The target was a JAB domain-containing protein from Pseudomonadota, and the sequence used may represent just one domain of it. Its binding site was made largely of loops, with adjoining strands and part of a helix, and the binder was a 68-residue minibinder.

Target sequence: MSLVKSEQCTLRFRIRGAAWSLEFSAEVIAGLVSVAQHGRHSLESVGQLYTADATSDPIRVDRMSRLTPAWAGYSGVRLNMAAVKRERAEMYAKGLHCLGFWHTHPESRPTPSHDDIRLAKEHAEAGKSDFEGLVFTIVGTDPFPVGLGVWVHDGTKMWRAESEALGDGQSVT

Starting binder: MKKPYRVRYRIRIYNLKTGKSKLSKVKEVRFSSKKDADTSALGIKIFAGIAPYPNQEAKAEGLEVIED

Structure prediction before any mutation:
């Protein structure tokens, strides 16, 4: 398997049934690789994802942020909602629109926990006409794309997005 | 009462077996602030762009935020 430096790669994800895709910029991919939870004492980290152009196809993930959580442990994190809202307002003033959240899992190939699913559903249901935080990204420890889990919640269902290949045998570390 | 911001769009549905598509009537939703309209436009692009049936794909087409 050939390895590609994360700062040189974009990754695309698609949901079955969608004619649009999500494209993570090389800068965001490098950032997500850098926050991965390596080591048994590493705590979960969390942040938000932003796009500069909500109308583009693919929808681009252009910026990631890192939040100070209200609480963080090895296998759990709780958001500080005042900080979440304050950051979204700051980013909006800069022309950036929140797509959702990322957080880390200590395992190699992450799946959403029961708490992750509940949180995604609560945000989607609460997000009436202002669906901020629709994309949920979980960073595992395996090389990307395998180690990067991407889902979209539409208010009713959580849809897993599948990665498009970088090329035969390639991954991002 | 006052909602000067509109999000306008159409839904295109592709039939993956035939390669043909159909385009909906214009859809419009109104908001009282630009921020709410921008946020909703992104949500509409994502949410309304998932076809419910196998062998179909969807996308929001012509999506724009308009102020009166």
């Amino acid at each position: 398997m050939s390895l590609v430096k994360s700062e040189q790669c974009t990754l695309r994800f698609r949901i079955r049934g969608a004619a649009w895709s999500l494209e993570f910029s090389a800068e965001v991919i490098a950032g997500l690789v850098s926050v991965a939870q390596h080591g048994r004492h590493s705590l979960e980290s969390v942040g938000q994802l932003y796009t500069a152009d909500a109308t583009s196809d693919p929808i681009r993930v252009d910026r990631m942020s890192r939040l100070t959580p209200a609480w963080a442990g090895y296998s759990g994190v709780r958001l500080n909602m005042a900080a979440v809202k304050r950051e979204r307002a700051e980013m909006y003033a800069k022309g950036l629109h929140c797509l959702g959240f990322w957080h880390t899992h200590p395992e190699s190939r992450p799946t959403p926990s029961h708490d992750d699913i509940r949180l995604a559903k609560e945000h989607a249901e609460a997000g009436k006409s202002d669906f901020e935080g629709l994309v949920f990204t979980i960073v595992g420890t395996d090389p990307f794309p395998v180690g990067l889990g991407v889902w979209v919640h539409d208010g009713t269902k959580m849809w897993r997005a599948e990665s498009e290949a970088l090329g035969d045998g390639q991954s991002v570390t | 009462m006052k909602k000067p911001y509109r999000v306008r769009y159409r839904i295109r549905i592709y039939n993956l077996k035939t390669g043909k598509s159909k385009l909906s009537k214009v859809k419009e939703v109104r908001f009282s602030s630009k921020k709410d309209a921008d946020t909703s436009a992104l949500g509409i692009k994502i949410f309304a762009g998932i076809a419910p049936y196998p062998n179909q794909e969807a996308k929001a087409e012509g999506l724009e935020v308009i102020e009166d």

All structures and outcomes described here were computed rather than measured, with each design judged at its predicted interface.

In the starting model, the binder laid its helix across the site, from target Tyr92 to target Trp20, while its fourth strand ran alongside target residues Gly17 to Ala19. Each variant was built on the incumbent, the best design so far, and compared with it.

Binding was evaluated for F31H/D38R/K45H/E57Y, which was predicted to hurt it severely. On the binder helix, Asp38 had hydrogen-bonded to target Tyr92, and Lys45 to the backbone of target Thr55 and Ser56. Binder Glu57 had formed a salt bridge with target Arg14, while Phe31 only grazed the target. Histidine lacks lysine's reach, and arginine reverses aspartate's charge, but the variant had no reliable pose in which to test either explanation.

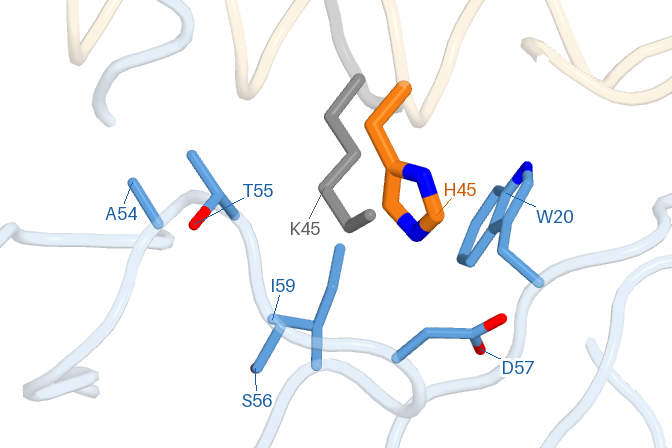
K45H near target Trp20, Ala54 to Asp57 and Ile59, with the old side chain gray, the new one orange and target residues blue. Throughout, dashed lines are the polar contacts of just the one model drawn; the description keeps to bonds found in a majority of the models.

For F47H/Q56P, the predicted effect on binding was unfavorable. Binder Phe47, on the helix, had rested against target Asp154, and Gln56, on the fourth strand, had brushed target Gly17. Proline removes a backbone hydrogen-bond donor and may have disturbed that strand, though the docking was too uncertain to tell.

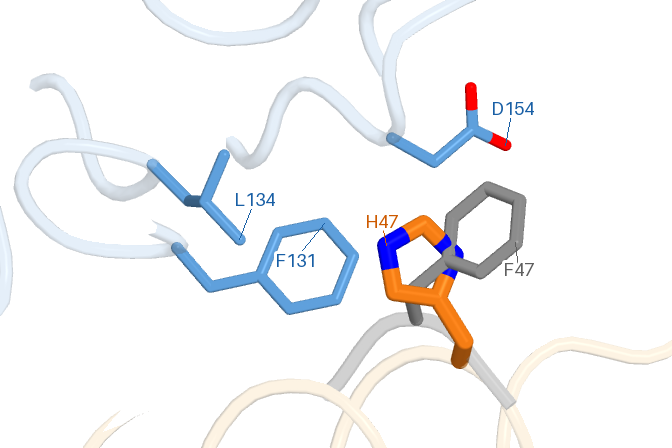
F47H beside target Phe131, Leu134 and Asp154.

With K34G/D38E/I46A/E57R, the modelled interaction was badly undermined. Binder Ile46 had packed against target Trp20 and Ile59, a hydrophobic patch that alanine would fill poorly. The other swaps put a flexible glycine in the helix, lengthened the side chain bonded to target Tyr92, and set a positive charge opposite target Arg14. No dependable pose emerged to separate these liabilities.

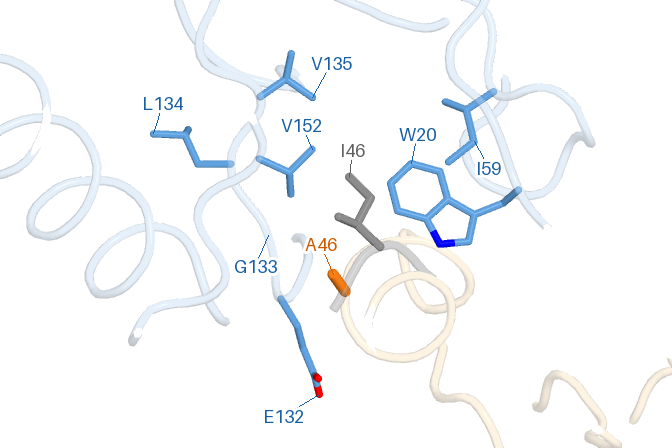
I46A among target Trp20, Ile59, Glu132 to Val135 and Val152.

The D36S/Q56R/E57F/L63Q variant was predicted to bind far worse, and could not be placed with confidence. Removing binder Asp36 should have eased repulsion from target Asp130. Any such benefit was apparently outweighed, perhaps by a new arginine near target Arg14, loss of the Glu57 salt bridge, or a polar replacement for loop residue Leu63, which had leaned on target Thr55.

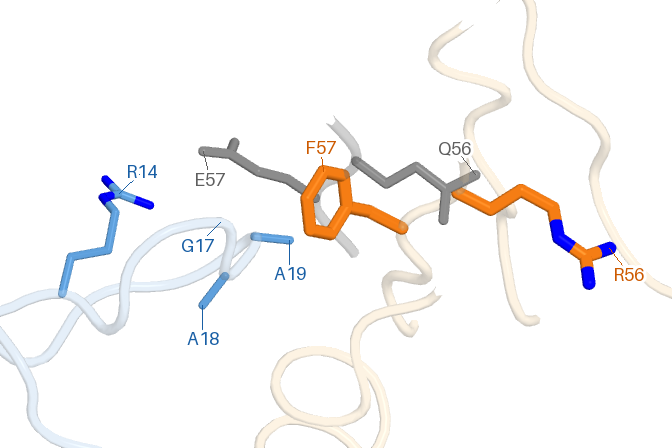
E57F and Q56R with target Arg14, Gly17, Ala18 and Ala19.

When D36T/F47K was evaluated, computed binding suffered heavily. Lysine at binder position 47 might have paired with target Asp154 or Glu132, and threonine again removed the like charge near target Asp130. Yet no credible complex formed, so better charge matching on paper was not enough.

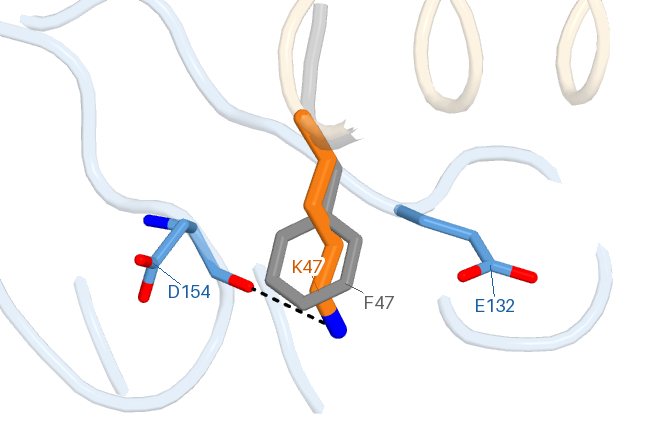
F47K near target Glu132 and Asp154.

The predicted effect of K35E/G49E was strongly unfavorable. Binder Lys35 had formed a salt bridge with target Glu132, an attraction that glutamate would turn into repulsion. Binder Gly49, at the end of the helix, had come close enough to hydrogen-bond to target Trp20 through its backbone. A side chain there might obstruct that approach, although the pose was unresolved.

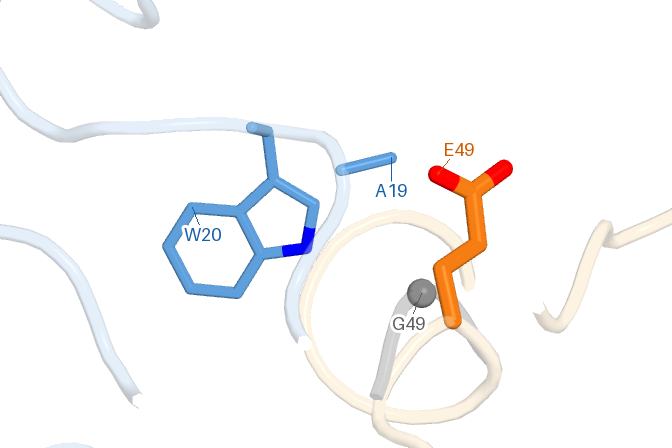
G49E next to target Ala19 and Trp20.

Owing to E57Q/A58D, the computed interaction was weakened, and its geometry became uncertain. Both swaps lay on the binder's fourth strand. Glutamine gave up the charge that paired with target Arg14, while aspartate, a poor strand former, replaced an alanine whose backbone bonded to target Gly17 and Ala19. Either could have loosened this edge of the interface.

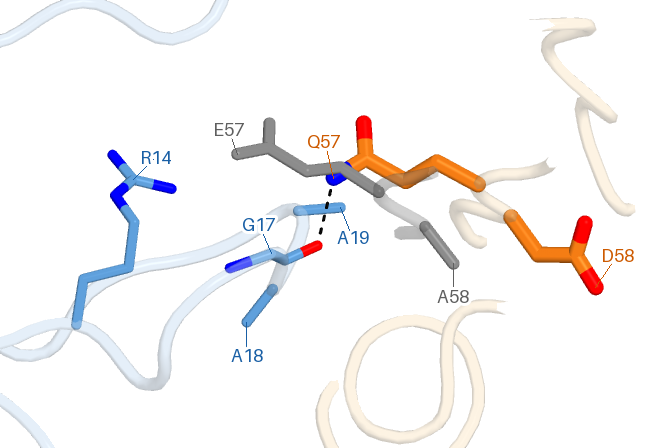
E57Q and A58D alongside target Arg14 and Gly17 to Ala19.

The G49Q/K59M variant was expected to bind much worse. Methionine could not keep the salt bridge between binder Lys59 and target Asp57, and no trustworthy pose was found. A neutral side chain at binder position 49 had now fared as badly as a charged one, suggesting a lack of room, though neither was tested alone.

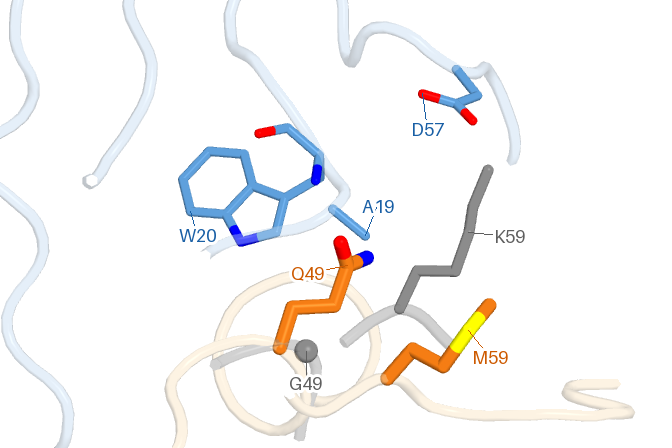
G49Q and K59M with target Ala19, Trp20 and Asp57.

Evaluation of I46Y/E57D indicated a large loss in predicted binding, without a convincing pose. Tyrosine brought a bulky ring and a hydroxyl to the hydrophobic patch at target Trp20 and Ile59, where it may not have fitted. Aspartate kept the charge of binder Glu57 but shortened its reach toward target Arg14.

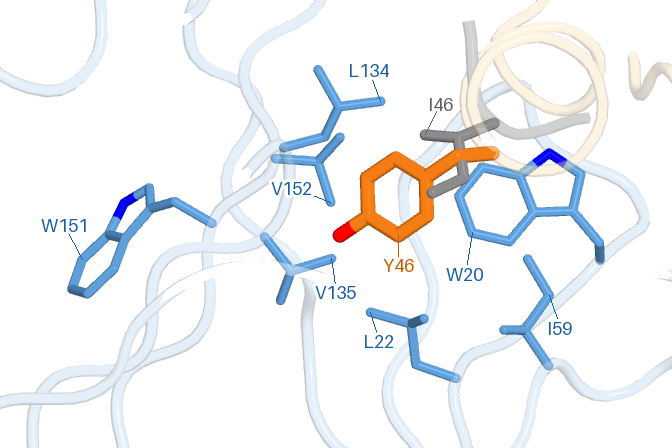
I46Y, laid onto the earlier design's pose, among target Trp20, Leu22, Ile59, Leu134, Val135, Trp151 and Val152.

For T39S/F47A, the predicted effect was strongly favorable, and this variant became the incumbent. Both swaps shrank side chains on the binder helix. Thr39 had pressed on target Asp130 and Glu132, whereas serine only skimmed target Phe131. Ala47 kept the contact with target Asp154 and added Glu132. Nearby, binder Gly43 gained a backbone-to-backbone hydrogen bond with target Gly133, binder Ile46 reached the same glycine, and binder Leu42 met target His97, although the Lys35 salt bridge was lost. Less bulk probably let the helix settle closer, which would also fit the poor showing of histidine and lysine at position 47, but the two swaps shared the credit.

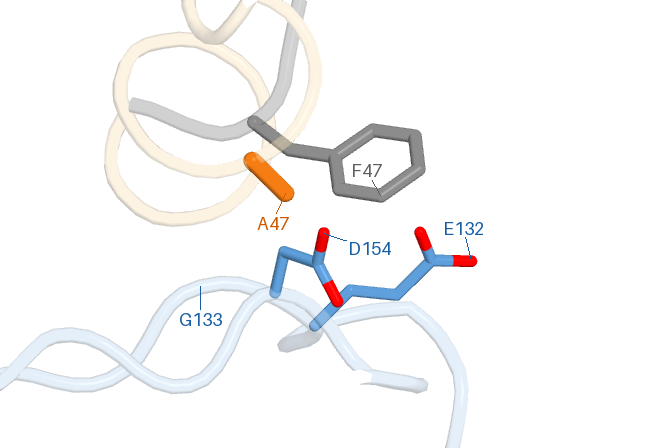
F47A against target Glu132, Gly133 and Asp154.

With G43L/A58T, the modelled interaction was reinforced, and both swaps were carried forward. Binder Leu43 retained the backbone bond to target Gly133 and added packing on that residue and Glu132. Binder Val29 and Phe31 came to rest on target Ser129 and Lys128, and binder Ser40 bonded to target Glu132. In exchange, Thr58 lost the backbone pairing with target Gly17 and Ala19, and binder Gly49 and Ala51 also lost backbone bonds. The grip seemed to shift toward the target loop around Glu132, perhaps helped by leucine's greater tendency to form helix.

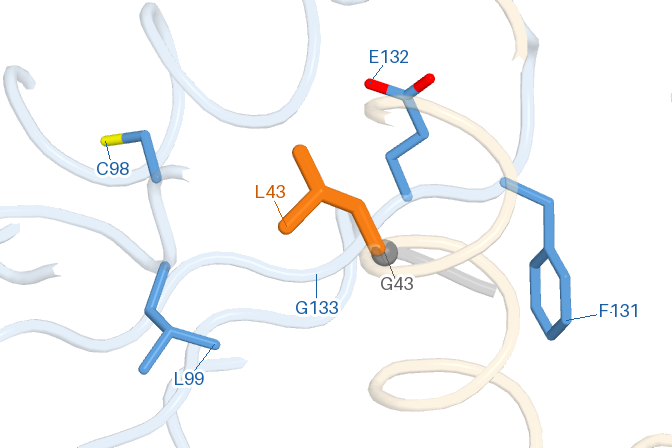
G43L near target Cys98, Leu99 and Phe131 to Gly133.

The K35A/I46M variant was predicted to bind worse. Binder Ala35 still touched target Tyr92 but no longer reached Ala89. Met46 kept isoleucine's contacts and extended to target Gly133 and Val135, while binder Leu42 lost target His97 and binder Phe31 lost target Lys128. The flexible methionine may have nudged the helix out of place, or the shorter side chain at 35 may have been the greater cost.

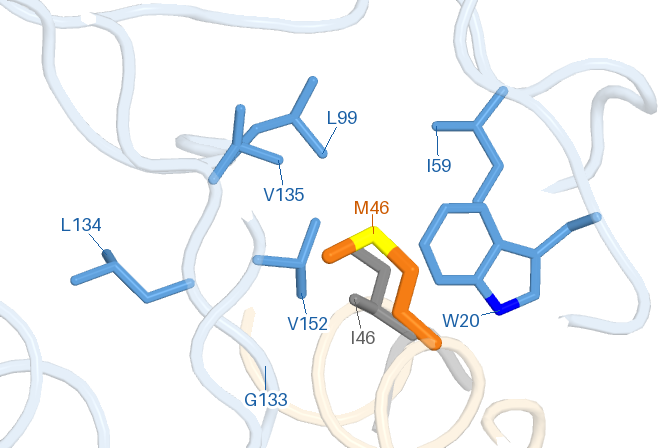
I46M surrounded by target Trp20, Ile59, Leu99, Gly133 to Val135 and Val152.

Binding was evaluated for K35E/K45Q, which was predicted to impair it. Binder Glu35 packed on target Ala89 and Tyr92 as lysine had. Gln45, however, lost the hydrogen bonds to the backbone of target Thr55 and Ser56, along with the packing on Ile59. Lysine's long, positively charged side chain suits backbone carbonyls, so its removal was the likelier cause, though the new acid at 35 may have contributed.

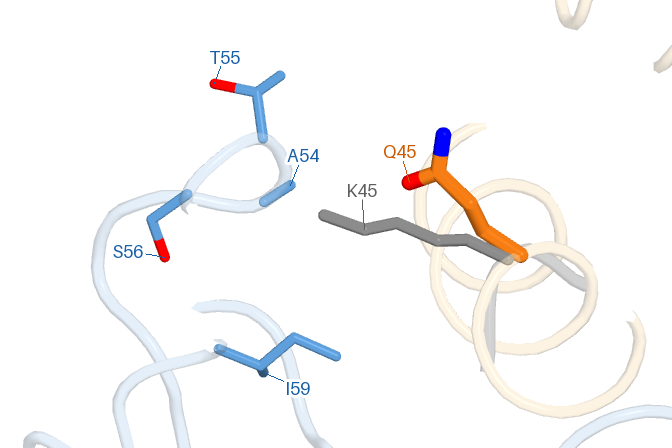
K45Q facing target Ala54, Thr55, Ser56 and Ile59.

The computed effect of F31W/L43A/A47V/E57Q was roughly neutral, and the incumbent stayed. Binder Trp31 rested on target Lys128 as phenylalanine had. Ala43 gave up its hold on target Glu132 and Gly133, and Val47 kept only target Asp154. Binder Glu57 had already lost its salt bridge in the incumbent, and its glutamine replacement packed on target Ala19. The contacts did not readily explain why the losses cost so little.

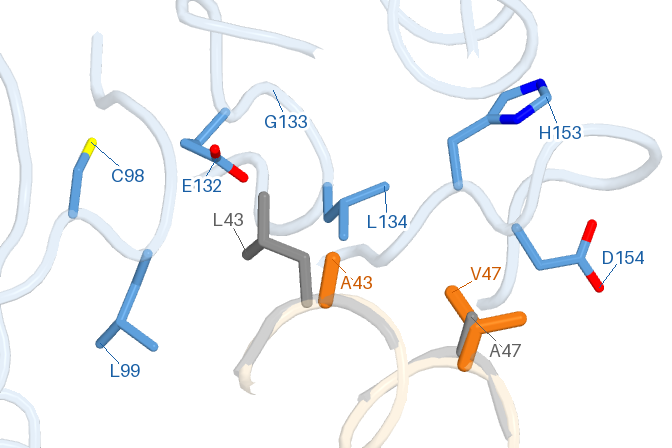
L43A and A47V with target Cys98, Leu99, Glu132 to Leu134, His153 and Asp154.

With L43Q/T58I, the predicted interaction was essentially undisturbed, and neither swap was kept. Binder Gln43 reproduced leucine's packing and backbone bond at target Glu132 and Gly133, and Ile58 stayed as marginal to target Ala19 as threonine had been. Position 43 evidently did not require a hydrophobic side chain.

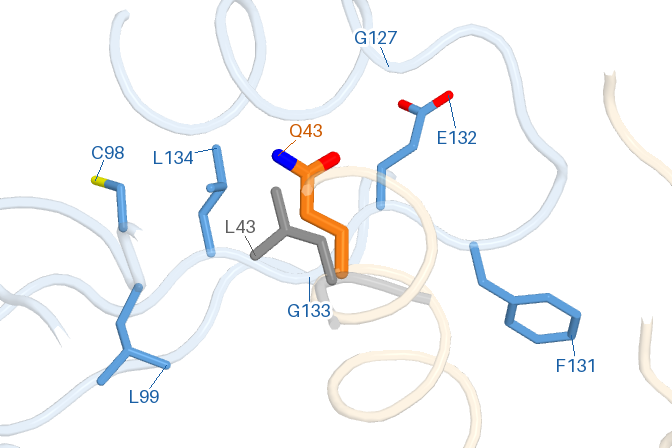
L43Q near target Cys98, Leu99, Gly127 and Phe131 to Leu134.

The N15D/K35Q/Q56L/E57L variant was predicted to bind better and replaced the incumbent. Binder Asp15, on the first strand, made no lasting target contact, like the asparagine before it. Gln35 preserved the packing on target Ala89 and Tyr92, and Leu56 still only grazed target Gly17. Leu57 settled on target Ala19, and binder Leu43 gained target Leu134. Trading an unpaired charge for a nonpolar contact plausibly helped, but no swap was isolated.

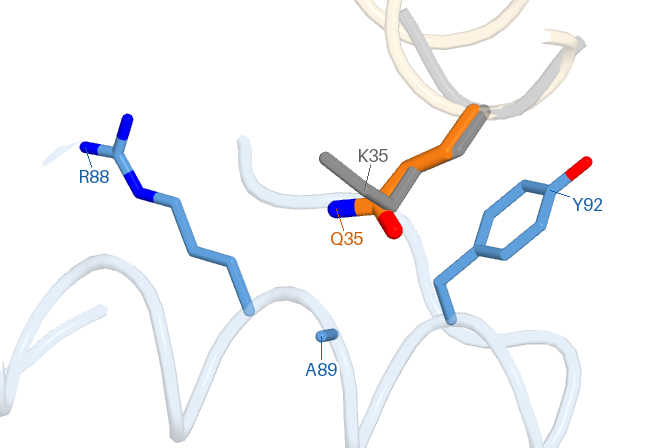
K35Q beside target Arg88, Ala89 and Tyr92.

This variant was the best overall, with a confidently modelled interface and far better predicted binding than the start. It carried N15D/K35Q/T39S/G43L/F47A/Q56L/E57L/A58T.

Final binder: MKKPYRVRYRIRIYDLKTGKSKLSKVKEVRFSSKQDADSSALLIKIAAGIAPYPNLLTKAEGLEVIED

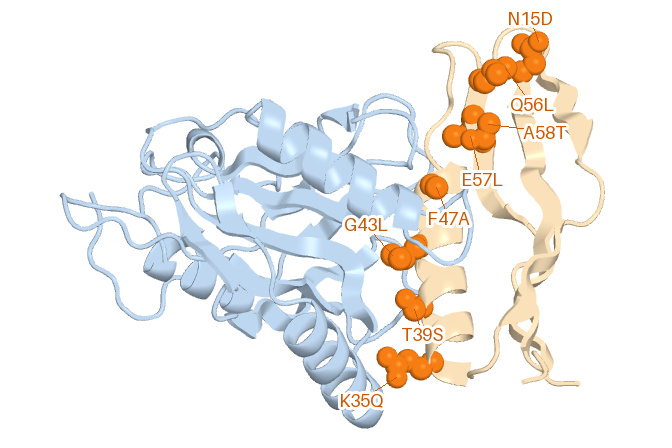
The whole final complex, with the target pale blue, the binder pale orange and side chains that differ from the start as orange spheres.

The predictions favored a binder whose helix sat close against the target loop from Lys128 to Leu134. Small residues at binder positions 39 and 47 accompanied the largest gain, and position 43 bonded to the target backbone at Gly133, with leucine or glutamine packing comparably. Nonpolar side chains carried much of the rest: binder Leu42 on target Ala54, His97 and Leu99, binder Ile46 and Ile50 around target Trp20, and binder Tyr9, Ile11, Ile44, Ala47 and Ala48 on target Phe131. Binder Lys45 anchored the target backbone from Ala54 to Ser56, while binder Asp38 and Ser40 bonded to target Tyr92 and Glu132. At the edges, the best model had binder Gln35 lying along target Ala89 and Tyr92, and binder Leu57 on target Ala19.

The predictions disfavored bulky residues at binder position 47, long side chains in place of Gly49, and replacement of Asp38, Lys45 or Ile46. Changing Glu57 was tolerated only in designs where its salt bridge had already gone. Because every swap was made in combination, these preferences remained inferences.